The binder, an antibody Fv, covered a surface of the CRISPR-associated endoribonuclease Cas2 from Tepidiforma that ran from the end of a helix onto the adjoining strands and nearby loops. This surface mixed glutamates and arginines with a tryptophan and several prolines.

Target sequence: MDERWYAIAYDIPDNRRREALATWLEGWGERVQRSVFEFQLRPSEFARMLAGIRARIDPAVDQVRVYHLGARGYRSIEVPAGPPARPRPRWFIV

Starting design: VH: EVKLEESGAELVRPGASVTLSCAASGYTFTSFYIHWVKQPPVGGLEWIGTLFPGDDRTAYNQNFKGRATLTADKSSSTAYMELRSLTSEDSAVYYCTRLPRNTRSYYSSGNKGYWGQGTSVTVSS VL: DIQMTQSPSSLSASLGGKVTITCQSSQDVFGRVGWYQHKPGKGPRLLIHYADRLQPDIPSRFSGSGSGRDYSFSISNLEPEDTATYYCLQRFGYPRTFGAGTKLELK

Here is the predicted structure of the unmutated complex.
Amino acid sequence: MDERWYAIAYDIPDNRRREALATWLEGWGERVQRSVFEFQLRPSEFARMLAGIRARIDPAVDQVRVYHLGARGYRSIEVPAGPPARPRPRWFIV
Amino acid sequence: EVKLEESGAELVRPGASVTLSCAASGYTFTSFYIHWVKQPPVGGLEWIGTLFPGDDRTAYNQNFKGRATLTADKSSSTAYMELRSLTSEDSAVYYCTRLPRNTRSYYSSGNKGYWGQGTSVTVSS
Amino acid sequence: DIQMTQSPSSLSASLGGKVTITCQSSQDVFGRVGWYQHKPGKGPRLLIHYADRLQPDIPSRFSGSGSGRDYSFSISNLEPEDTATYYCLQRFGYPRTFGAGTKLELK
């Protein structure tokens, strides 16, 4: 499967739009922080998710960032606190 | 070890309210949704709603909206469900659960699902 | 709401055999389907996550597949402990919805 890794962070002042975006993103991925989601998606799924983001935000005032992580980027996520992005082997070399 | 410990069995009268608890341990409570699921004596599982303790975001099944209230106490890592205006149809076992993350990754401990042991609620006159 | 139509409602099967249970969603759920085993007196047990991802301590005789609106779950080499009710759950849309369940009995 040609699946890729993404993270999305957002800053949306309006409560209604913020909740609508979060609800949309929860169908596609996992909320890892209040305004940060992580995803493993095929490119066609990502395109559909991104279209739904555009439909739910006001580009004049809302900020959304989409990070294309790749497999190396995802494996390299450091989590000093909170749930780990992935299990670490005992002898894992960073 | 992730653990969800639910409150004990409840015997209540019709029209009353009940509050069930789900004490979480072994993970960062504010970073995962807690879901509540009903198992009636006859019939299948029914999703009641969910709460994200990090910001108290909730979503409810329409069948329970207005009668169920989901809350959390971050200091005790405990989720609560209040059910109001109970009828005999509310007699069931109620589970809290931390569902796996919505991702295909095998590398995340968040891919594992955890369930409480269930709380039996009996509504009788 | 996304409906999950689960079939069949009950099964009777022989030890060592194989069974297949299906769920059809009312819209595409993009593989966000879990399969659960539920026994009386116990909480549900997640077997398959994300349509085809076997949970770490679940035997490989359990399997899942599917995409779009059509999802399947199979148990091969049936054992007595497999007597249970099985549910699919979609996690794409709100509300989250279960299939009606399939009661499996072994002879």
């Amino acid at each position: 499967m040609d699946e890729r890794w993404y993270a999305i962070a957002y800053d949306i002042p309006d409560n209604r739009r913020r909740e609508a975006l979060a609800t949309w993103l929860e169908g596609w991925g996992e909320r890892v922080q209040r305004s940060v989601f992580e995803f493993q998606l095929r490119p066609s799924e990502f395109a559909r998710m991104l279209a739904g983001i555009r439909a739910r935000i006001d580009p004049a005032v809302d900020q959304v960032r989409v990070y294309h992580l790749g497999a190396r980027g995802y494996r390299s996520i450091e989590v000093p606190a909170g749930p780990p992005a992935r299990p670490r082997p005992r002898w894992f070399i960073v | 070890e992730v653990k969800l410990e639910e409150s004990g069995a409840e015997l209540v009268r019709p029209g009353a309210s009940v509050t069930l608890s789900c004490a979480a341990s072994g993970y960062t409570f504010t970073s995962f949704y807690i879901h509540w699921v009903k198992q009636p004596p006859v019939g299948g599982l029914e999703w009641i709603g969910t709460l994200f303790p990090g910001d108290d975001r909730t979503a409810y099944n329409q069948n329970f909206k207005g009668r169920a209230t989901l809350t959390a106490d971050k200091s005790s890592s405990t989720a609560y469900m209040e059910l109001r205006s109970l009828t005999s149809e509310d007699s069931a076992v109620y589970y809290c659960t931390r569902l796996p993350r919505n991702t295909r990754s095998y590398y995340s401990s968040g891919n594992k699902g955890y369930w409480g042991q269930g709380t039996s609620v009996t509504v009788s006159s | 709401d996304i409906q999950m139509t689960q079939s069949p409602s009950s099964l009777s099967a022989s030890l060592g055999g194989k069974v297949t249970i299906t769920c059809q969603s009312s819209q595409d759920v993009f593989g966000r389907v879990g399969w659960y085993q539920h026994k009386p007196g116990k909480g549900p047990r997640l077997l398959i996550h994300y349509a085809d991802r076997l949970q770490p301590d679940i035997p490989s005789r359990f399997s899942g597949s599917g995409s779009g609106r059509d999802y399947s779950f199979s148990i091969s080499n049936l054992e007595p402990e497999d007597t249970a009710t099985y549910y699919c759950l979609q996690r794409f849309g709100y509300p989250r919805t279960f299939g009606a369940g399939t009661k499996l009995e072994l002879k």

All structures and changes in binding were computational predictions, and none was measured at the bench. Residues were numbered sequentially along each chain, not by an antibody scheme, and those marked heavy or light belong to the binder. Each design was built from and compared with the reference, the best design up to that point.

Design 1 had tyrosine in place of heavy Arg57 (CDR-H2) and alanine in place of light Phe92 (CDR-L3). The arginine had made a hydrogen bond to target Thr23 and a salt bridge with Glu26, while the phenylalanine lay against target Gly27 and Trp28. Predicted binding was far weaker, and no reliable complex emerged. Loss of the charge pair, the aromatic packing or both could have been responsible.

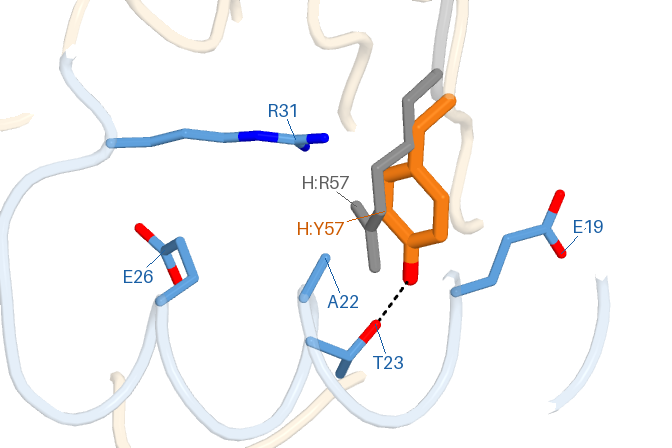
Tyrosine in place of heavy Arg57 near target Thr23, Glu26 and Arg31, with the old side chain gray, the new one orange and target residues blue. Only one of the repeated predictions is pictured each time, with dashes for its possible hydrogen bonds; a bond that most other predictions lack is treated as absent in the text.

Design 2 put phenylalanine in place of heavy Ser105 (CDR-H3), whose backbone had hydrogen-bonded to target Gln40. Predicted affinity was essentially unchanged, and the starting design remained the reference. The ring rested against Gln40, apparently trading a polar contact for packing of similar worth.

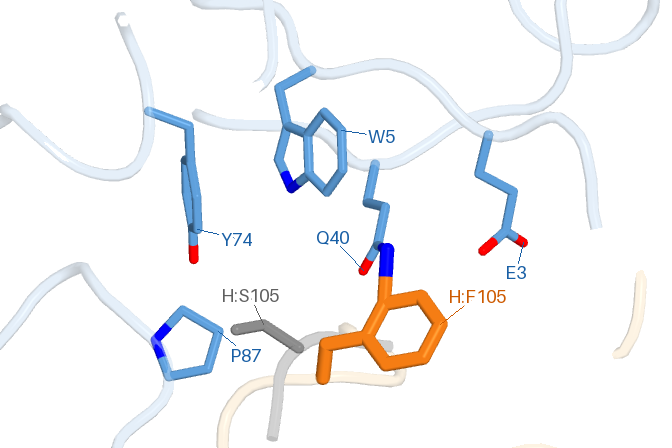
Phenylalanine in place of heavy Ser105, with target Trp5, Gln40, Tyr74 and Pro87.

Design 3 combined histidine in place of heavy Pro100 (CDR-H3), which had no consistent target contact, with glutamine in place of light Phe92, the ring on target Gly27 and Trp28. It was a far poorer predicted binder, with no dependable placement on the target. Removing the proline may have altered the loop, and glutamine offered no aromatic face, but the two effects could not be separated.

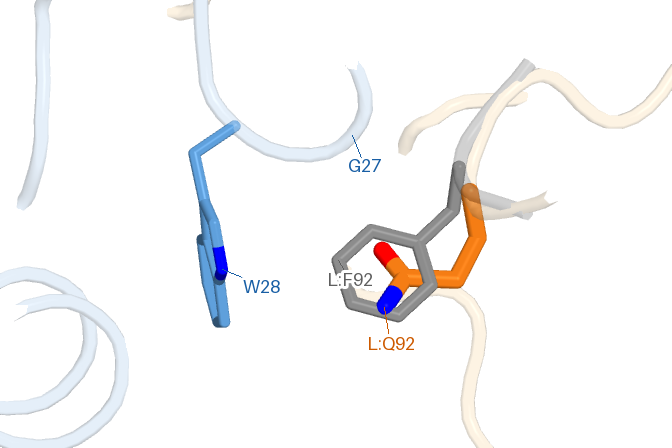
Glutamine in place of light Phe92, overlaid on the reference pose beside target Gly27 and Trp28.

Design 4 had only tyrosine in place of light Phe92, adding a hydroxyl to the ring that covered target Gly27 and Trp28. Predicted affinity decreased sharply, and the binding mode became uncertain. Keeping an aromatic ring was therefore not enough, perhaps because the site had no room or polar partner for the hydroxyl.

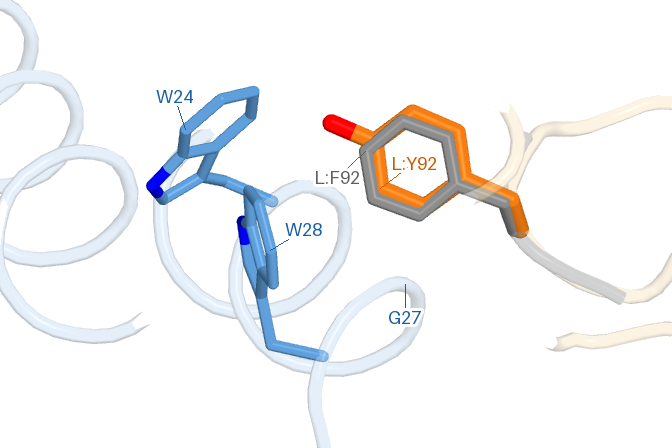
Tyrosine in place of light Phe92, overlaid on the reference pose beside target Trp24, Gly27 and Trp28.

Design 5 carried tyrosine in place of heavy Phe32 (CDR-H1) and glutamate in place of heavy Ser108 (CDR-H3). The phenylalanine had no regular target contact, and the serine only grazed target Arg86 and Pro87. Predicted binding was stronger, and this design became the reference. The tyrosine packed against target Pro83, while the glutamate brushed Arg88. Ring-to-proline packing or attraction to this arginine-rich loop may have helped, but neither change was tested alone.

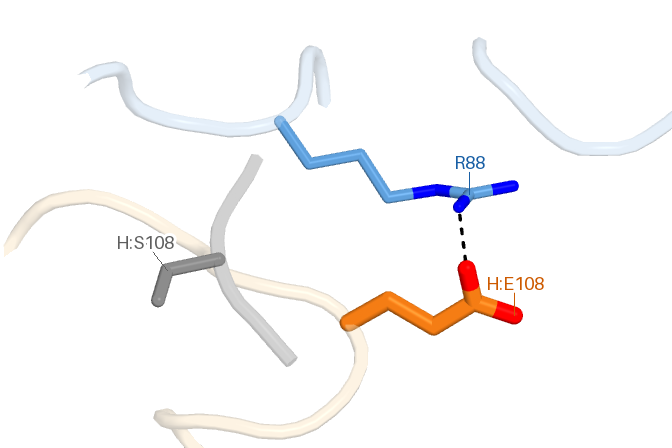
Glutamate in place of heavy Ser108 near target Arg88, with the two binders superposed.

Design 6 placed lysine in place of light Tyr94 (CDR-L3), which had lain against target Thr23 and Glu26 and hydrogen-bonded to the latter. Predicted affinity decreased. The lysine formed a salt bridge with Glu26, but heavy Tyr33 lost its hold on target Arg31 and heavy Arg57 its hydrogen bond to Thr23. The new charge pair apparently could not replace a ring that covered the helix and may have steadied its neighbors.

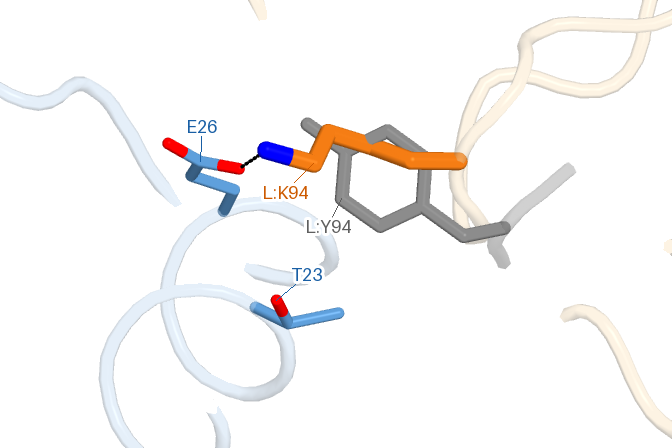
Lysine in place of light Tyr94, with target Thr23 and Glu26.

Design 7 used leucine in place of light Arg32 (CDR-L1). The arginine had hydrogen-bonded to the backbone of target Gly27 and Trp28, packed against the tryptophan and formed a salt bridge with Glu45. The result was a much poorer predicted binder that could not be placed with confidence. Leucine has neither charge nor side-chain hydrogen-bond donors, which probably left the target's carbonyls and carboxylate without a partner.

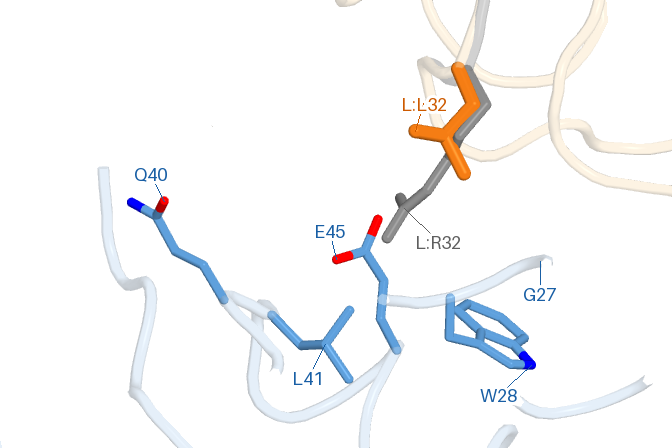
Leucine in place of light Arg32, overlaid on the reference pose near target Gly27, Trp28 and Glu45.

Design 8 had leucine in place of light Phe30 (CDR-L1), which had rested on target Trp28 and Arg48. Predicted binding was much weaker, with no well-defined complex. Leucine kept the hydrophobic character, suggesting that the size or flat face of the ring mattered against tryptophan and arginine.

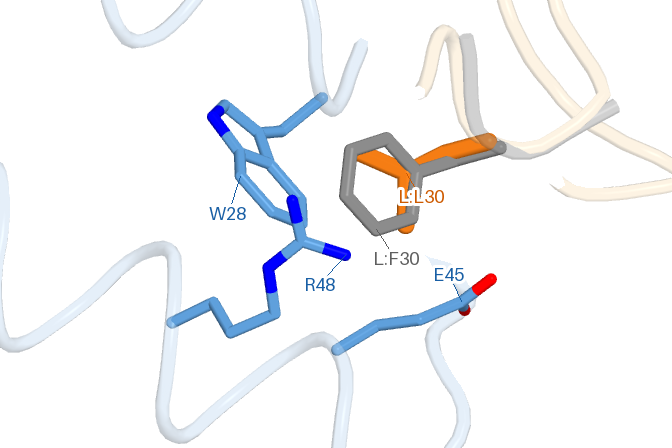
Leucine in place of light Phe30, with target Trp28, Glu45 and Arg48.

Design 9 introduced aspartate in place of heavy Phe52 (CDR-H2), which in the reference packed against target Arg31. It was a poorer predicted binder. Despite its opposite charge, the aspartate made no lasting target contact, and heavy Tyr33 and Asp55 also lost their interactions with Arg31. New packing of heavy Arg57 on Arg31 and light Phe92 on target Trp24 did not compensate. The ring had probably helped hold Arg31 among its partners.

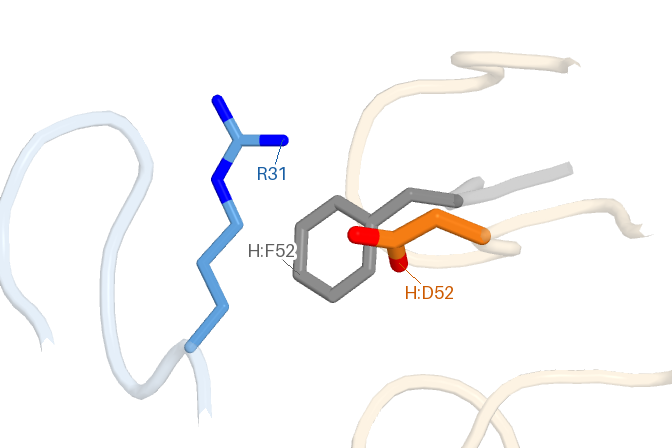
Aspartate in place of heavy Phe52, with target Arg31.

Design 10 had leucine in place of both heavy Ser105 and light Arg53 (CDR-L2). In the reference, the serine hydrogen-bonded to target Gln40 and touched Pro87, while the arginine had no stable contact. Predicted affinity decreased. Heavy Leu105 kept the backbone hydrogen bond and packed against target Trp5, Gln40, Tyr74 and Pro87, and light Leu53 stayed clear of the target. The serine's side-chain hydrogen bond was gone, but the contacts did not establish which change was costly.

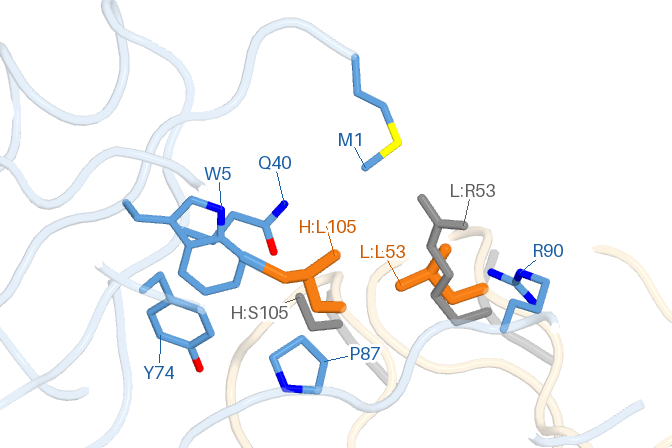
Leucines in place of heavy Ser105 and light Arg53, with target Trp5, Gln40, Tyr74 and Pro87.

Design 11 put tryptophan in place of light Arg32, the partner of target Gly27, Trp28 and Glu45. Predicted binding was far weaker, and no credible arrangement was found. Taken with the leucine result, this suggested that neither an aliphatic nor an aromatic side chain could supply the arginine's combination of charge and hydrogen bonds.

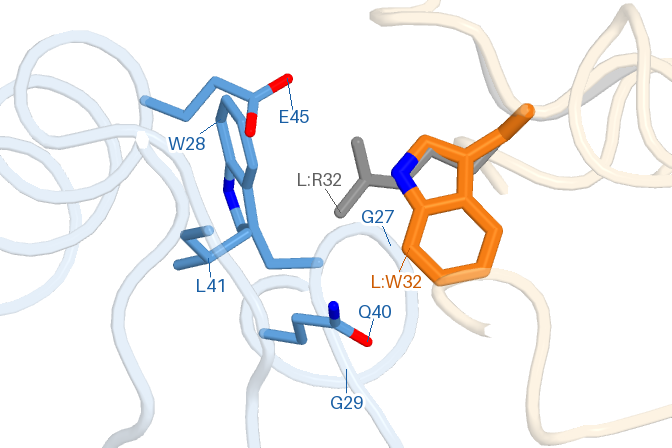
Tryptophan in place of light Arg32, overlaid on the reference pose near target Gly27, Trp28 and Glu45.

Design 12 paired arginine in place of heavy Tyr32, which packed on target Pro83, with leucine in place of heavy Arg104 (CDR-H3), which formed a salt bridge with target Glu3 but lay near the like-charged Arg42. Predicted affinity decreased, and the binder shifted on the target. Heavy Arg32 found no steady partner, and heavy Leu104 packed against Glu3 and Arg42. Heavy Phe52, Arg57 and Arg101 gained contacts, but heavy Tyr33 and Asp55 let go of target Arg31. Either change could have prompted this rearrangement.

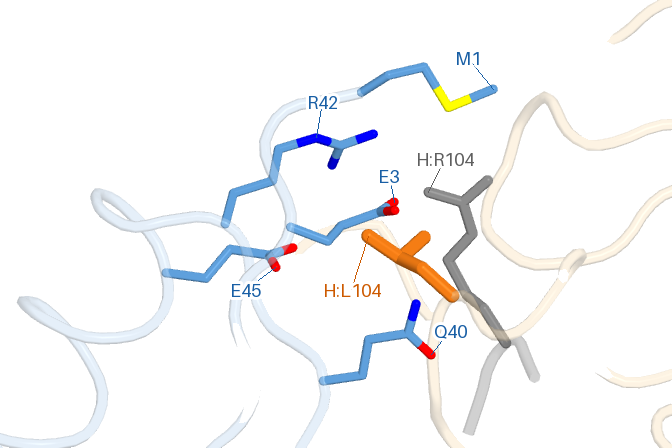
Leucine in place of heavy Arg104, with target Glu3, Gln40, Arg42 and Glu45.

Design 13 had isoleucine in place of heavy Tyr32 and aspartate in place of light Phe30, replacing the rings on target Pro83 and on target Trp28 and Arg48, respectively. It was a far poorer predicted binder, and its position on the target was unresolved. This was consistent with a need for the ring at light position 30, although the isoleucine may also have contributed.

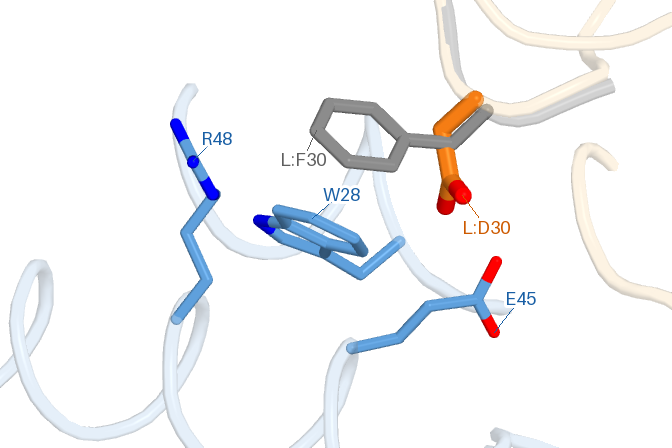
Aspartate in place of light Phe30, overlaid on the reference pose near target Trp28, Glu45 and Arg48.

Design 14 combined asparagine in place of heavy Gly54 (CDR-H2), which only skimmed target Arg34, with phenylalanine in place of light Arg53, which had no persistent contact. Predicted binding was about the same, and design 5 remained the reference. The asparagine hydrogen-bonded to Arg34, while the phenylalanine stayed out of contact. An exposed hydrogen bond competes with water, which may explain the lack of gain.

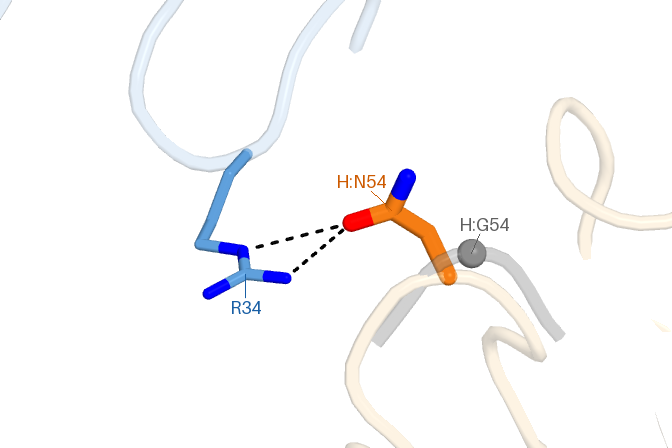
Asparagine in place of heavy Gly54, with target Arg34.

Design 15 had isoleucine in place of heavy Asp55 (CDR-H2), which had formed a salt bridge with target Arg31 and packed against Arg34. Predicted affinity increased greatly, and this design became the reference. The isoleucine packed against both arginines. Elsewhere, light Arg96 gained a hydrogen bond to the backbone of target Glu26, and heavy Arg104 no longer sat close to target Arg42. Arginine offers a long hydrocarbon stem and a flat head, and covering these may have been worth more than a salt bridge that required stripping water from a carboxylate.

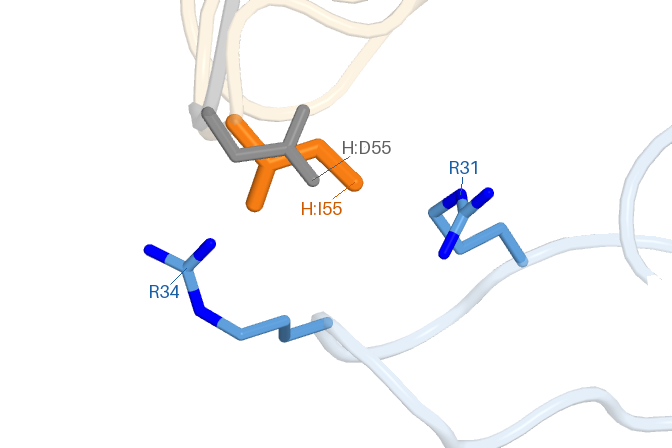
Isoleucine in place of heavy Asp55, with target Arg31 and Arg34.

Design 16 put glutamate in place of heavy Ile55, which lay against target Arg31 and Arg34. Predicted binding was far weaker. The glutamate packed on Arg34 and formed a salt bridge with it, but the contact with Arg31 was lost. Both acidic residues thus fared worse than isoleucine, supporting the inference that this position favored nonpolar packing over charge pairing.

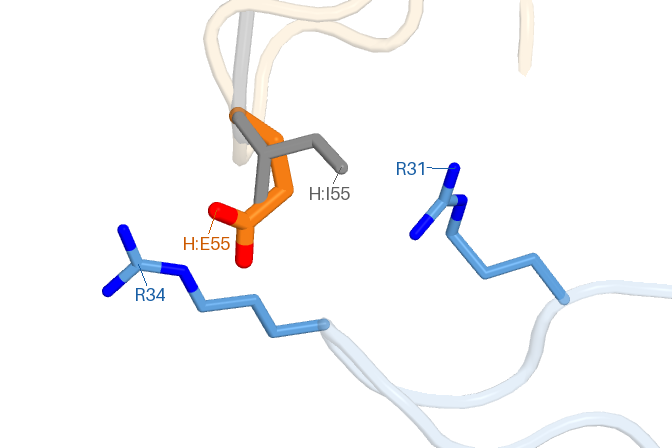
Glutamate in place of heavy Ile55, with target Arg31 and Arg34.

Design 15 was the best overall, a far better predicted binder than the starting design, with a confidently modelled interface. It carried tyrosine in place of heavy Phe32, isoleucine in place of heavy Asp55 and glutamate in place of heavy Ser108.

Final design: VH: EVKLEESGAELVRPGASVTLSCAASGYTFTSYYIHWVKQPPVGGLEWIGTLFPGIDRTAYNQNFKGRATLTADKSSSTAYMELRSLTSEDSAVYYCTRLPRNTRSYYESGNKGYWGQGTSVTVSS VL: DIQMTQSPSSLSASLGGKVTITCQSSQDVFGRVGWYQHKPGKGPRLLIHYADRLQPDIPSRFSGSGSGRDYSFSISNLEPEDTATYYCLQRFGYPRTFGAGTKLELK

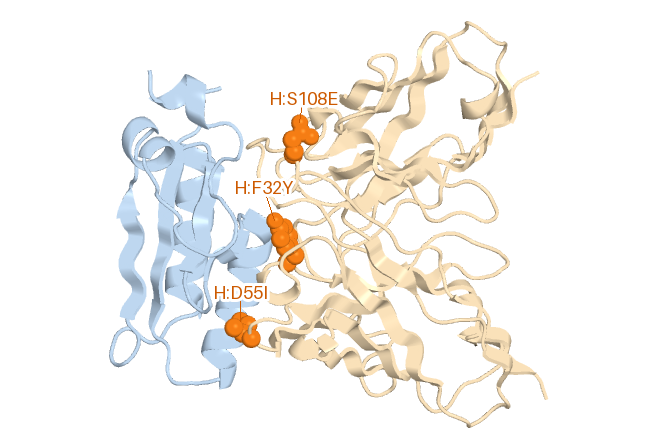
The whole final complex, with the target pale blue, the binder pale orange and the side chains that differ from the start as orange spheres.

The predictions favored a binder that enclosed target Gly27 and Trp28 with phenylalanines at light positions 30 and 92 and an arginine at light position 32, which also paired with target Glu45. Every design that altered one of these was a far poorer predicted binder, even with a change as mild as an added hydroxyl. Target Thr23 and Glu26 were better served by tyrosine than lysine at light position 94, with heavy Tyr33 and Arg57 alongside. Target Arg31 and Arg34 favored nonpolar cover, from phenylalanine at heavy position 52 and isoleucine at 55.

The heavy CDR-H3 loop completed the modelled interface through hydrogen bonds from Asn102 and Thr103, a salt bridge from Arg104 to target Glu3, and packing of Tyr107 on target Arg86 and Pro87. Heavy Tyr32 and Glu108 were favored as a pair, although neither held a steady contact in the final complex, and changes at heavy positions 54 and 105 and light position 53 brought no gain. The predictions argued against placing acids at heavy positions 52 and 55 merely to match the target's arginines, and against giving up a well-seated ring for a possible salt bridge.